Student: The target is a pyridine nucleotide-disulphide oxidoreductase dimerisation domain-containing protein from Bacilli.

Target sequence: MDTLKQKQKAEGIEIVAAKFPFAANGRALSLDATDGFMKMITRKEDGLVIGAQIAGVGASDMISELSLAIEAGVTAEDIAMTIHAHPTLGEITMETAEVAIGSPIHIVK

Starting minibinder: ESLYELPNRLVRAAYGPDIPVLTEEEFKRHPVAGAYRIPPEAEPQIPPELLDRVQRYRVRAEDGRTLTYRIQVRRLPPARPGYLLTAAVEQ

Folding the sequences together gives this model.
């Protein structure tokens, strides 16, 4: 009784949604695998990663980094400051996090 | 009806209608994967079958392939209470 209704009253947690297209990643270009994107969803208050969506080649492989980030309480800033191997599709995660830390405060549609 | 829509309904129930979700067209056009933290307050919104076992469903892709998606909810460690919702295409 007291859980769902209280959550709905607290609805409106500010989020940042950041999107990065595969077409902007050099490894995706070299593989001719540019149809796709990553979205990273973070809490505005502290940058905590709360969600991610990946569409495109390698999506199932790349979601593991985001799953770990969510489980471990990782922020977008942590991801953006982590060196990722170059050139790789995995850099999309770092690049999406960079968008997130520079994104506007508004909830993304 | 379709099980691939279930993760989107749960995410919107947890975070409201403005949270970005993948569309049916994206599920059909691409191999996709998603992950979301579900806060503990949203536990009543989690279908019981997802709490106990992985769900699988099939999607006919635009190129004629049939893709199998795995949907799973797993309890997060007590230090960061809540659930991890994962939806991903199986290779």
């Amino acid at each position: 009784m007291d859980t769902l209704k209280q959550k709905q009253k607290a609805e409106g947690i500010e989020i940042v949604a950041a999107k990065f297209p595969f077409a902007a990643n050099g490894r995706a270009l070299s593989l001719d695998a540019t149809d796709g994107f990553m979205k990273m969803i973070t809490r505005k208050e502290d940058g905590l990663v709360i969600g991610a969506q990946i569409a495109g080649v390698g999506a199932s492989d790349m979601i593991s980094e985001l799953s770990l980030a969510i489980e471990a309480g990782v922020t977008a800033e942590d991801i953006a400051m982590t060196i990722h191997a170059h050139p790789t599709l995995g850099e999309i995660t770092m690049e999406t996090a960079e968008v997130a830390i520079g994104s506007p405060i508004h909830i993304v549609k | 009806e379709s099980l691939y829509e279930l993760p989107n309904r749960l995410v919107r129930a947890a975070y409201g209608p403005d949270i970005p979700v993948l569309t049916e067209e994206e599920f059909k056009r691409h191999p996709v994967a998603g992950a979301y933290r579900i806060p503990p307050e949203a536990e009543p919104q989690i279908p019981p079958e997802l709490l106990d076992r992985v769900q699988r469903y099939r999607v006919r892709a635009e190129d004629g392939r049939t893709l199998t998606y795995r949907i799973q909810v797993r309890r997060l460690p007590p230090a960061r209470p809540g659930y991890l919702l994962t939806a991903a295409v199986e290779q």

All structures and outcomes here come from computational prediction, and no binding has been measured.

Is the prediction a gain, a loss or no change from L76E in the binder?

Tutor: No change. L76, in a binder loop, rests against the target's E71. Glutamate puts one negative charge near another, and the binder's P77 loses touch with E71, though its L84 gains that contact. The loop seems to tolerate the mismatch, but the working design keeps L76.

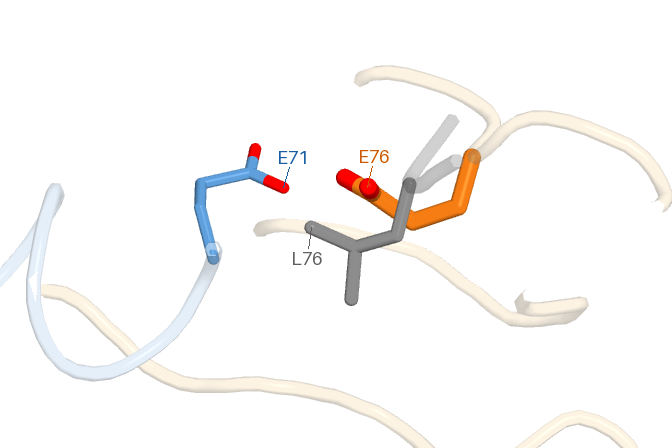
L76E beside the target's E71, with the old side chain gray, the new one orange and target residues blue. In every panel, a dashed line is a polar contact in that particular model; the description keeps to bonds found in a majority of the models.

Student: Do E26D and A33K render the binder less effective in the model?

Tutor: Yes, far less effective, so neither stays. In the binder's second helix, the shorter D26 only grazes the target's F37, which E26 lies against. A33, on the binder's first strand, forms a backbone hydrogen bond with the target's I54 and nestles against A59 and I63. Lysine keeps these and hydrogen-bonds to the target's S60, but the binder's P31, Y36 and R37 lose contacts. Crowding is plausible, though this step cannot separate the replacements.

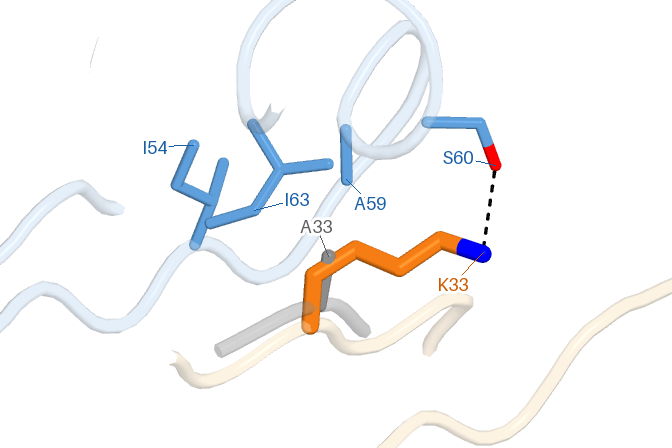
A33K with the target's I54, A59, S60 and I63.

Student: Does V89M represent a predicted improvement in binding?

Tutor: No, it is neither better nor worse, and V89 stays. This position on the binder's fourth strand hydrogen-bonds to the target's S60 through its backbone, which methionine does equally well.

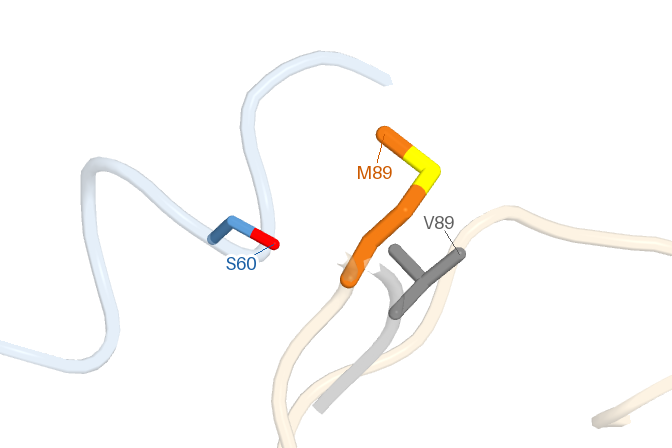
V89M near the target's S60.

Student: Suppose someone swaps in A33V. Is that a predicted upgrade?

Tutor: No, a downgrade, so alanine stays. Valine touches more of the target, adding side-chain contact with I54 and S60. However, the binder's P20 loses its backbone hydrogen bond to the target's Q53, and the binder's P31 comes away from the target's G56. I infer that even a small branched side chain is too bulky here and disturbs the fit nearby.

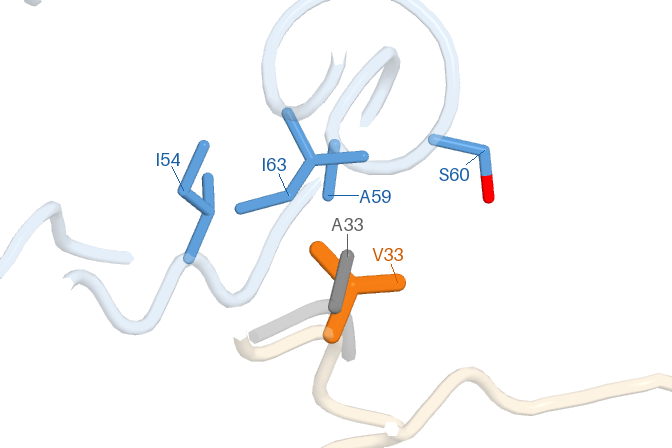
A33V among the target's I54, A59, S60 and I63.

Student: Is a variant with H30R, Y36F and Q45E expected to bind worse?

Tutor: No, about equally. In the loop before the first strand, R30 keeps histidine's contacts with the target's D35 and A55 and adds a salt bridge to D35. On the strand, F36 lacks tyrosine's hydroxyl, so a hydrogen bond to the target's Q53 becomes simple contact. Position 45, in the third helix, has no lasting contact either way. The working design is unchanged.

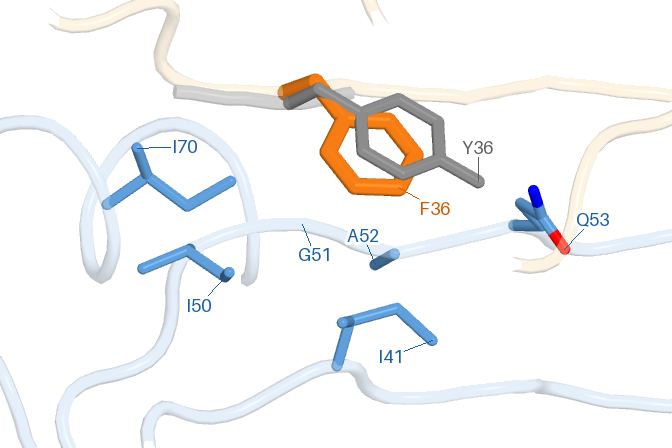
Y36F with target residues including I41, G51 and Q53.

Student: Gain, loss or no change in predicted binding from H30F alone?

Tutor: Gain, and F30 joins the working design. Phenylalanine retains the contacts with the target's D35 and A55 and also reaches G36, while the binder's I19 picks up the target's I15. The larger ring may fit this surface better, though the contacts do not establish the cause.

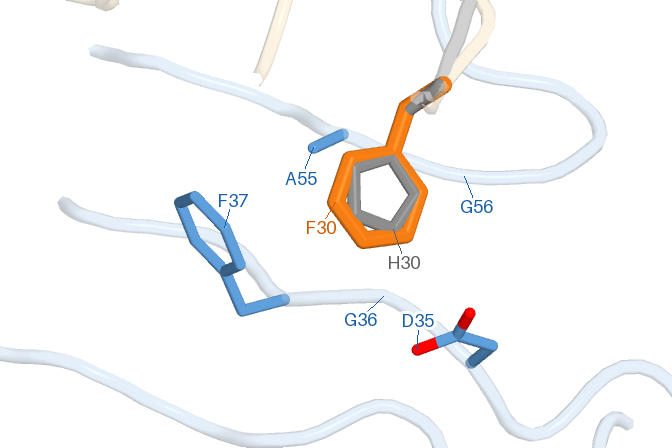
H30F with the target's D35, G36, F37, A55 and G56.

Student: Do G34Q and Y36F make the modelled binder less effective?

Tutor: No, more effective, and both are carried forward. Both lie on the first strand. Glycine hardly reaches the target, whereas Q34 lies against the target's Q53. F36 gives up the hydrogen bond to Q53 but still touches it and G51, and adds the target's I41, a suitable partner for a nonpolar ring. Y36F also features in the earlier neutral combination, so it is tempting to credit Q34, but neither replacement is tested alone.

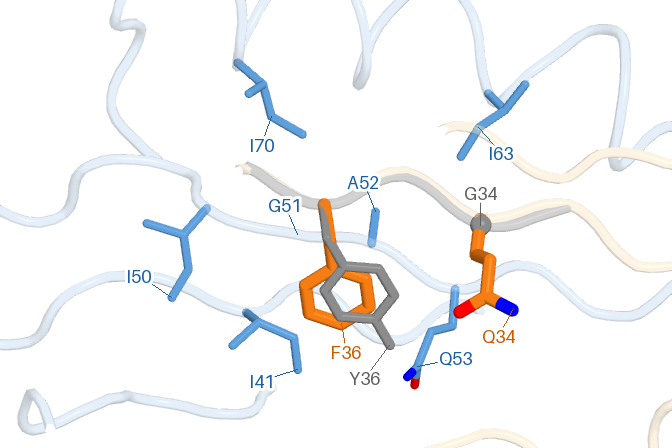
Y36F and G34Q with target residues including I41, G51, A52 and Q53.

Student: Are P7V, L22M and V73A together a predicted improvement?

Tutor: Yes, an improvement, and all three enter the working design. Positions 7 and 73, in the first helix and third strand, make no sustained target contact before or after. In a loop, M22 keeps leucine's contact with the target's Q53 but loses F37. The contacts do not explain this gain. Removing a proline from a helix might help the binder's own fold, but that is conjecture.

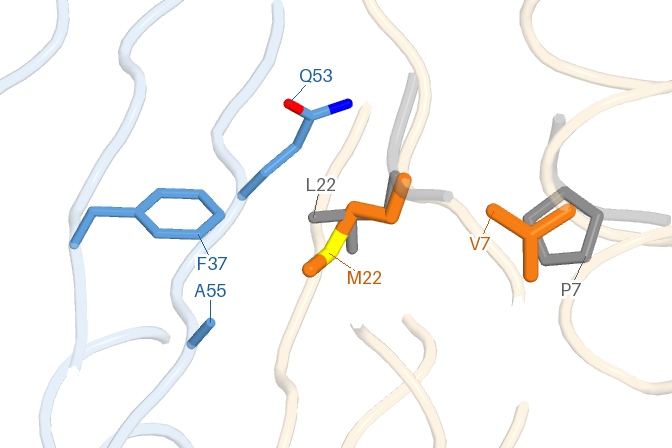
L22M and P7V, with the target's F37, Q53 and A55.

Student: Suppose we swap in F30Y and E62D. Would the model call that an upgrade?

Tutor: No, more of a wash, and neither is kept. Tyrosine preserves phenylalanine's contacts, reaches the target's F37 and uses its hydroxyl to hydrogen-bond to the target's D35. Loop position 62 stays off the interface. An extra hydrogen bond need not pay, perhaps because its partners must give up bonds to water.

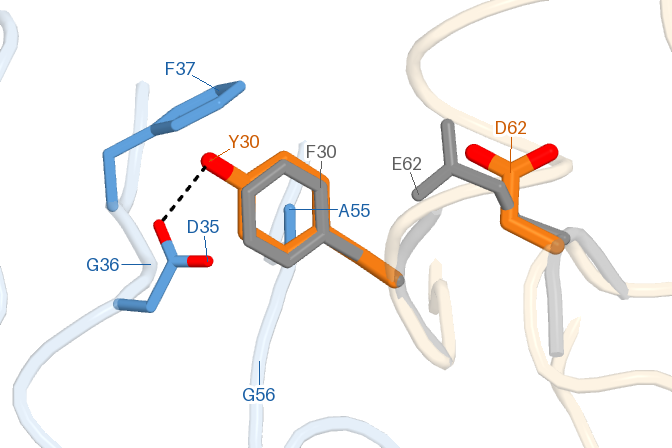
F30Y and E62D, with target residues including D35, G36, F37 and A55.

Student: Is the A33R variant predicted to bind worse?

Tutor: Yes, much worse, and it is dropped. Like lysine, arginine keeps alanine's contacts and hydrogen-bonds to the target's S60. But the binder loses its backbone hydrogen bonds from P20 to the target's Q53 and from P31 to the target's G56. With only one replacement, the blame is clear, and the likely reason is that a long side chain pries the neighboring backbone away.

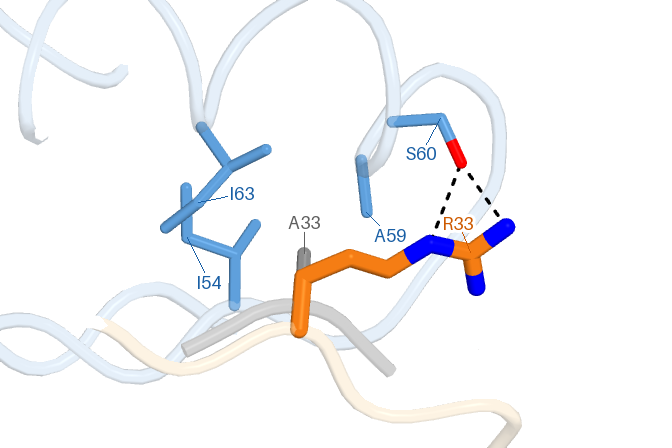
A33R with the target's I54, A59, S60 and I63.

Student: What is predicted for D18S, M22F and P31E: gain, loss or no change?

Tutor: No change, so the working design stands. All three are in binder loops. S18 trades aspartate's contact with the target's Q8 for a hydrogen bond to the backbone of the target's V108. F22 spreads beyond Q53 onto the target's F37, I54 and A55. E31 loses proline's snug contact with the target's G56 but keeps the backbone hydrogen bond. These shifts may offset one another, or each may matter little.

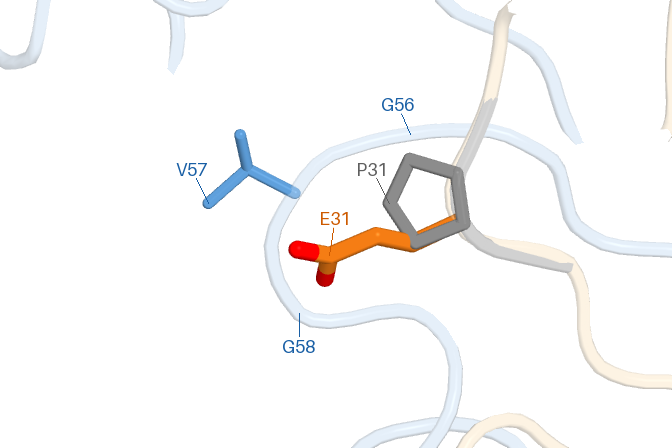
P31E beside the target's G56, V57 and G58.

Student: Do R29Y and A33I leave the binder less effective, as modelled?

Tutor: Yes, by a wide margin, and both are discarded. Tyrosine removes the salt bridge from R29, in the second helix, to the target's D35. Isoleucine adds contact with the target's S60, while the same backbone bonds to Q53 and G56 vanish as with arginine. That suggests crowding at 33 again, although the lost salt bridge may contribute.

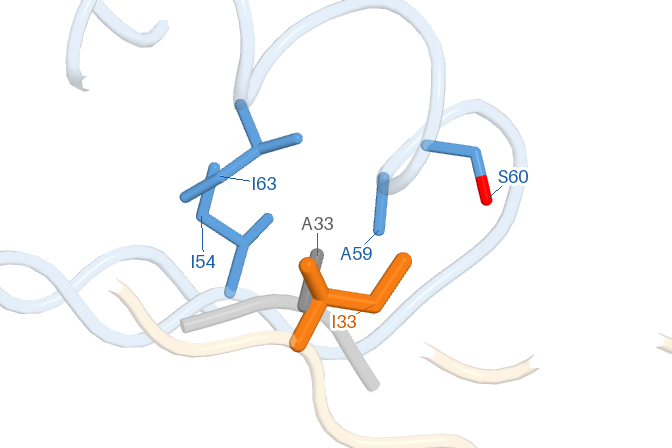
A33I among the target's I54, A59, S60 and I63.

Student: Do I19V and F30L improve predicted binding?

Tutor: No, it is neither better nor worse, and neither is adopted. The smaller V19 still reaches the target's I15 from its loop. L30 holds on to the target's D35 and A55, exchanging G36 for G56. An aromatic ring at 30 appears to be optional.

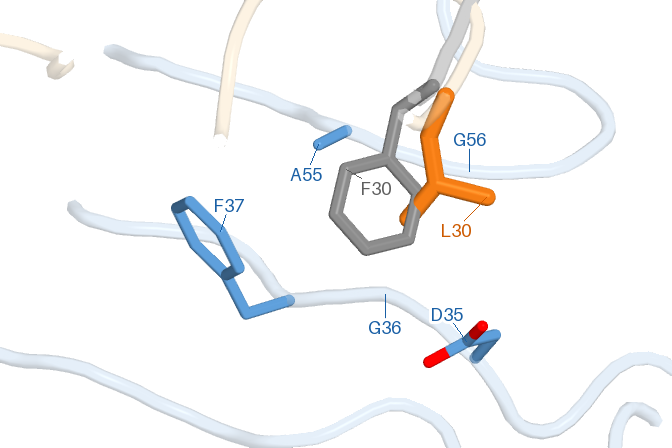
F30L with the target's D35, G36, F37, A55 and G56.

Student: Suppose Y15L, D18S and P77K go in. Is an upgrade expected?

Tutor: No, roughly a draw, so they stay out. Y15, in the first helix, lies against the target's I13 and I50, whereas leucine only brushes G12 and I13. S18 lets go of the target's Q8. K77 keeps proline's contact with the target's E71 and adds a backbone hydrogen bond to it. Either the lost contacts are minor or that bond compensates.

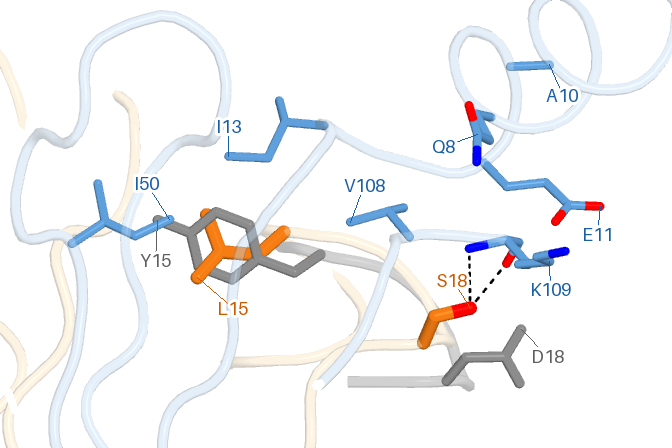
Y15L and D18S with target residues including Q8, I13 and I50.

Student: Does the model have P17Q, F30L and A33I binding worse?

Tutor: Yes, far worse, and none is kept. P17, in a loop, only skims the target's Q8, while Q17 hydrogen-bonds to the backbone of the target's I13. L30 retains the target's D35 and A55 but not G36. I33 again presses on the target's S60, and the binder's P20 loses the target's I41 and Q53. Since F30L is tolerated in another combination, A33I is the main suspect.

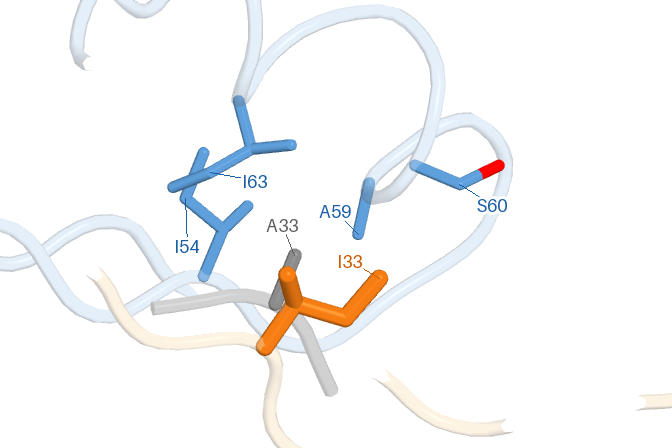
A33I with the target's I54, A59, S60 and I63.

Student: Is it a computed gain, loss or no change from I19G and F30E?

Tutor: No change, and the working design remains. Glycine abandons the target's I15, which the binder's P20 now touches. E30 contacts the target's D35, A55 and G56, despite sharing D35's negative charge. So the earlier gain from H30F is hard to attribute to hydrophobicity or to touching G36, as glutamate offers neither.

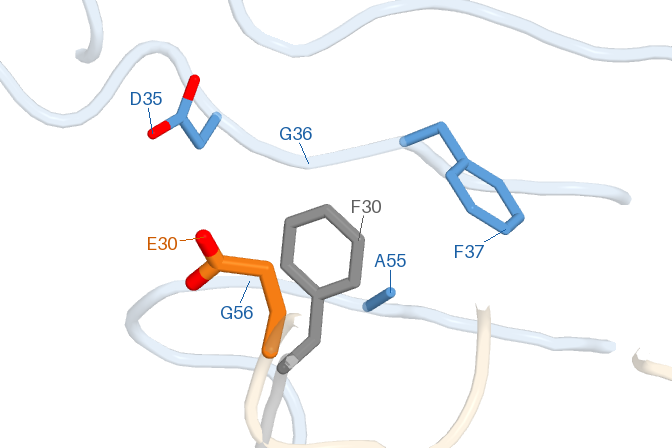
F30E with the target's D35, G36, F37, A55 and G56.

Student: Does V89P render the binder less effective in the prediction?

Tutor: No, equally effective, and valine stays. In the working design V89 now has only glancing contact with the target's S60. Proline sits closer, to no evident benefit. As with methionine, the side chain here seems to matter little.

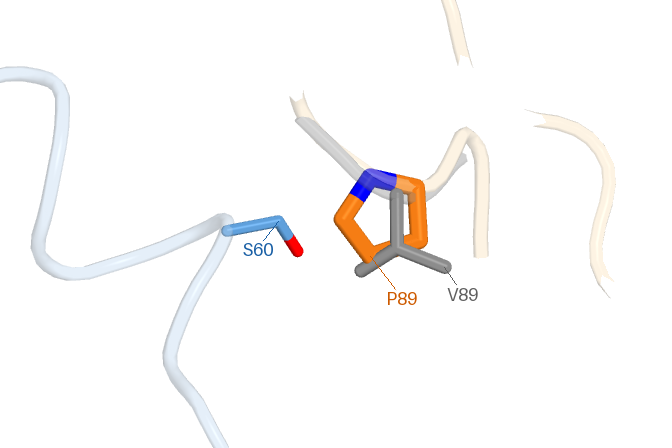
V89P near the target's S60.

Student: Do A33V and F36L represent a predicted improvement?

Tutor: No, a large regression, so both are rejected. V33 again adds bulk against the target's I54 and S60, and the binder's backbone bonds to Q53 and G56 disappear. L36 loses the ring's contacts with the target's I41 and Q53 and scarcely reaches G51. The drop exceeds that from A33V alone, hinting that the ring matters, although the working design differs between those steps.

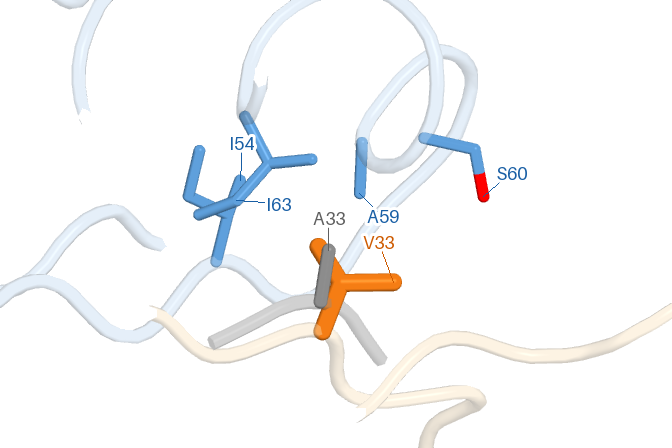
A33V among the target's I54, A59, S60 and I63.

Student: Which design is best overall?

Tutor: The one carrying P7V, L22M, H30F, G34Q, Y36F and V73A. It is predicted to bind far better than the start, with a confidently modelled interface.

Final sequence: ESLYELVNRLVRAAYGPDIPVMTEEEFKRFPVAQAFRIPPEAEPQIPPELLDRVQRYRVRAEDGRTLTYRIQARRLPPARPGYLLTAAVEQ

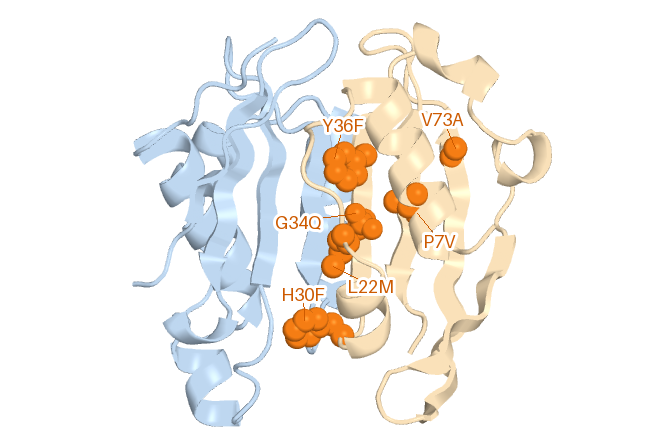
The final complex, with the target pale blue, the binder pale orange and side chains that differ from the start as orange spheres.

Student: What does this target want from a binder?

Tutor: The predictions favor a strand lying close along the target's own, with backbone hydrogen bonds from binder positions 31, 33, 35 and 37 to the target's G56, I54, A52 and I50, and from P20 to Q53 alongside. Position 33 needs to be small: every variant replacing its alanine fares worse, whether the substitute is charged or nonpolar.

They also favor glutamine at 34 paired with phenylalanine at 36, covering the target's Q53, G51 and I41. Phenylalanine beats histidine at 30, though tyrosine, leucine and glutamate match it in combinations. The binder's R29 and R74 form salt bridges with the target's D35 and E71, but their individual worth is untested. Positions 18, 19, 76 and 89 appear forgiving.

Avoid bulk at 33, be wary of losing the ring at 36, and do not chase extra side-chain contacts at the expense of the backbone pairing.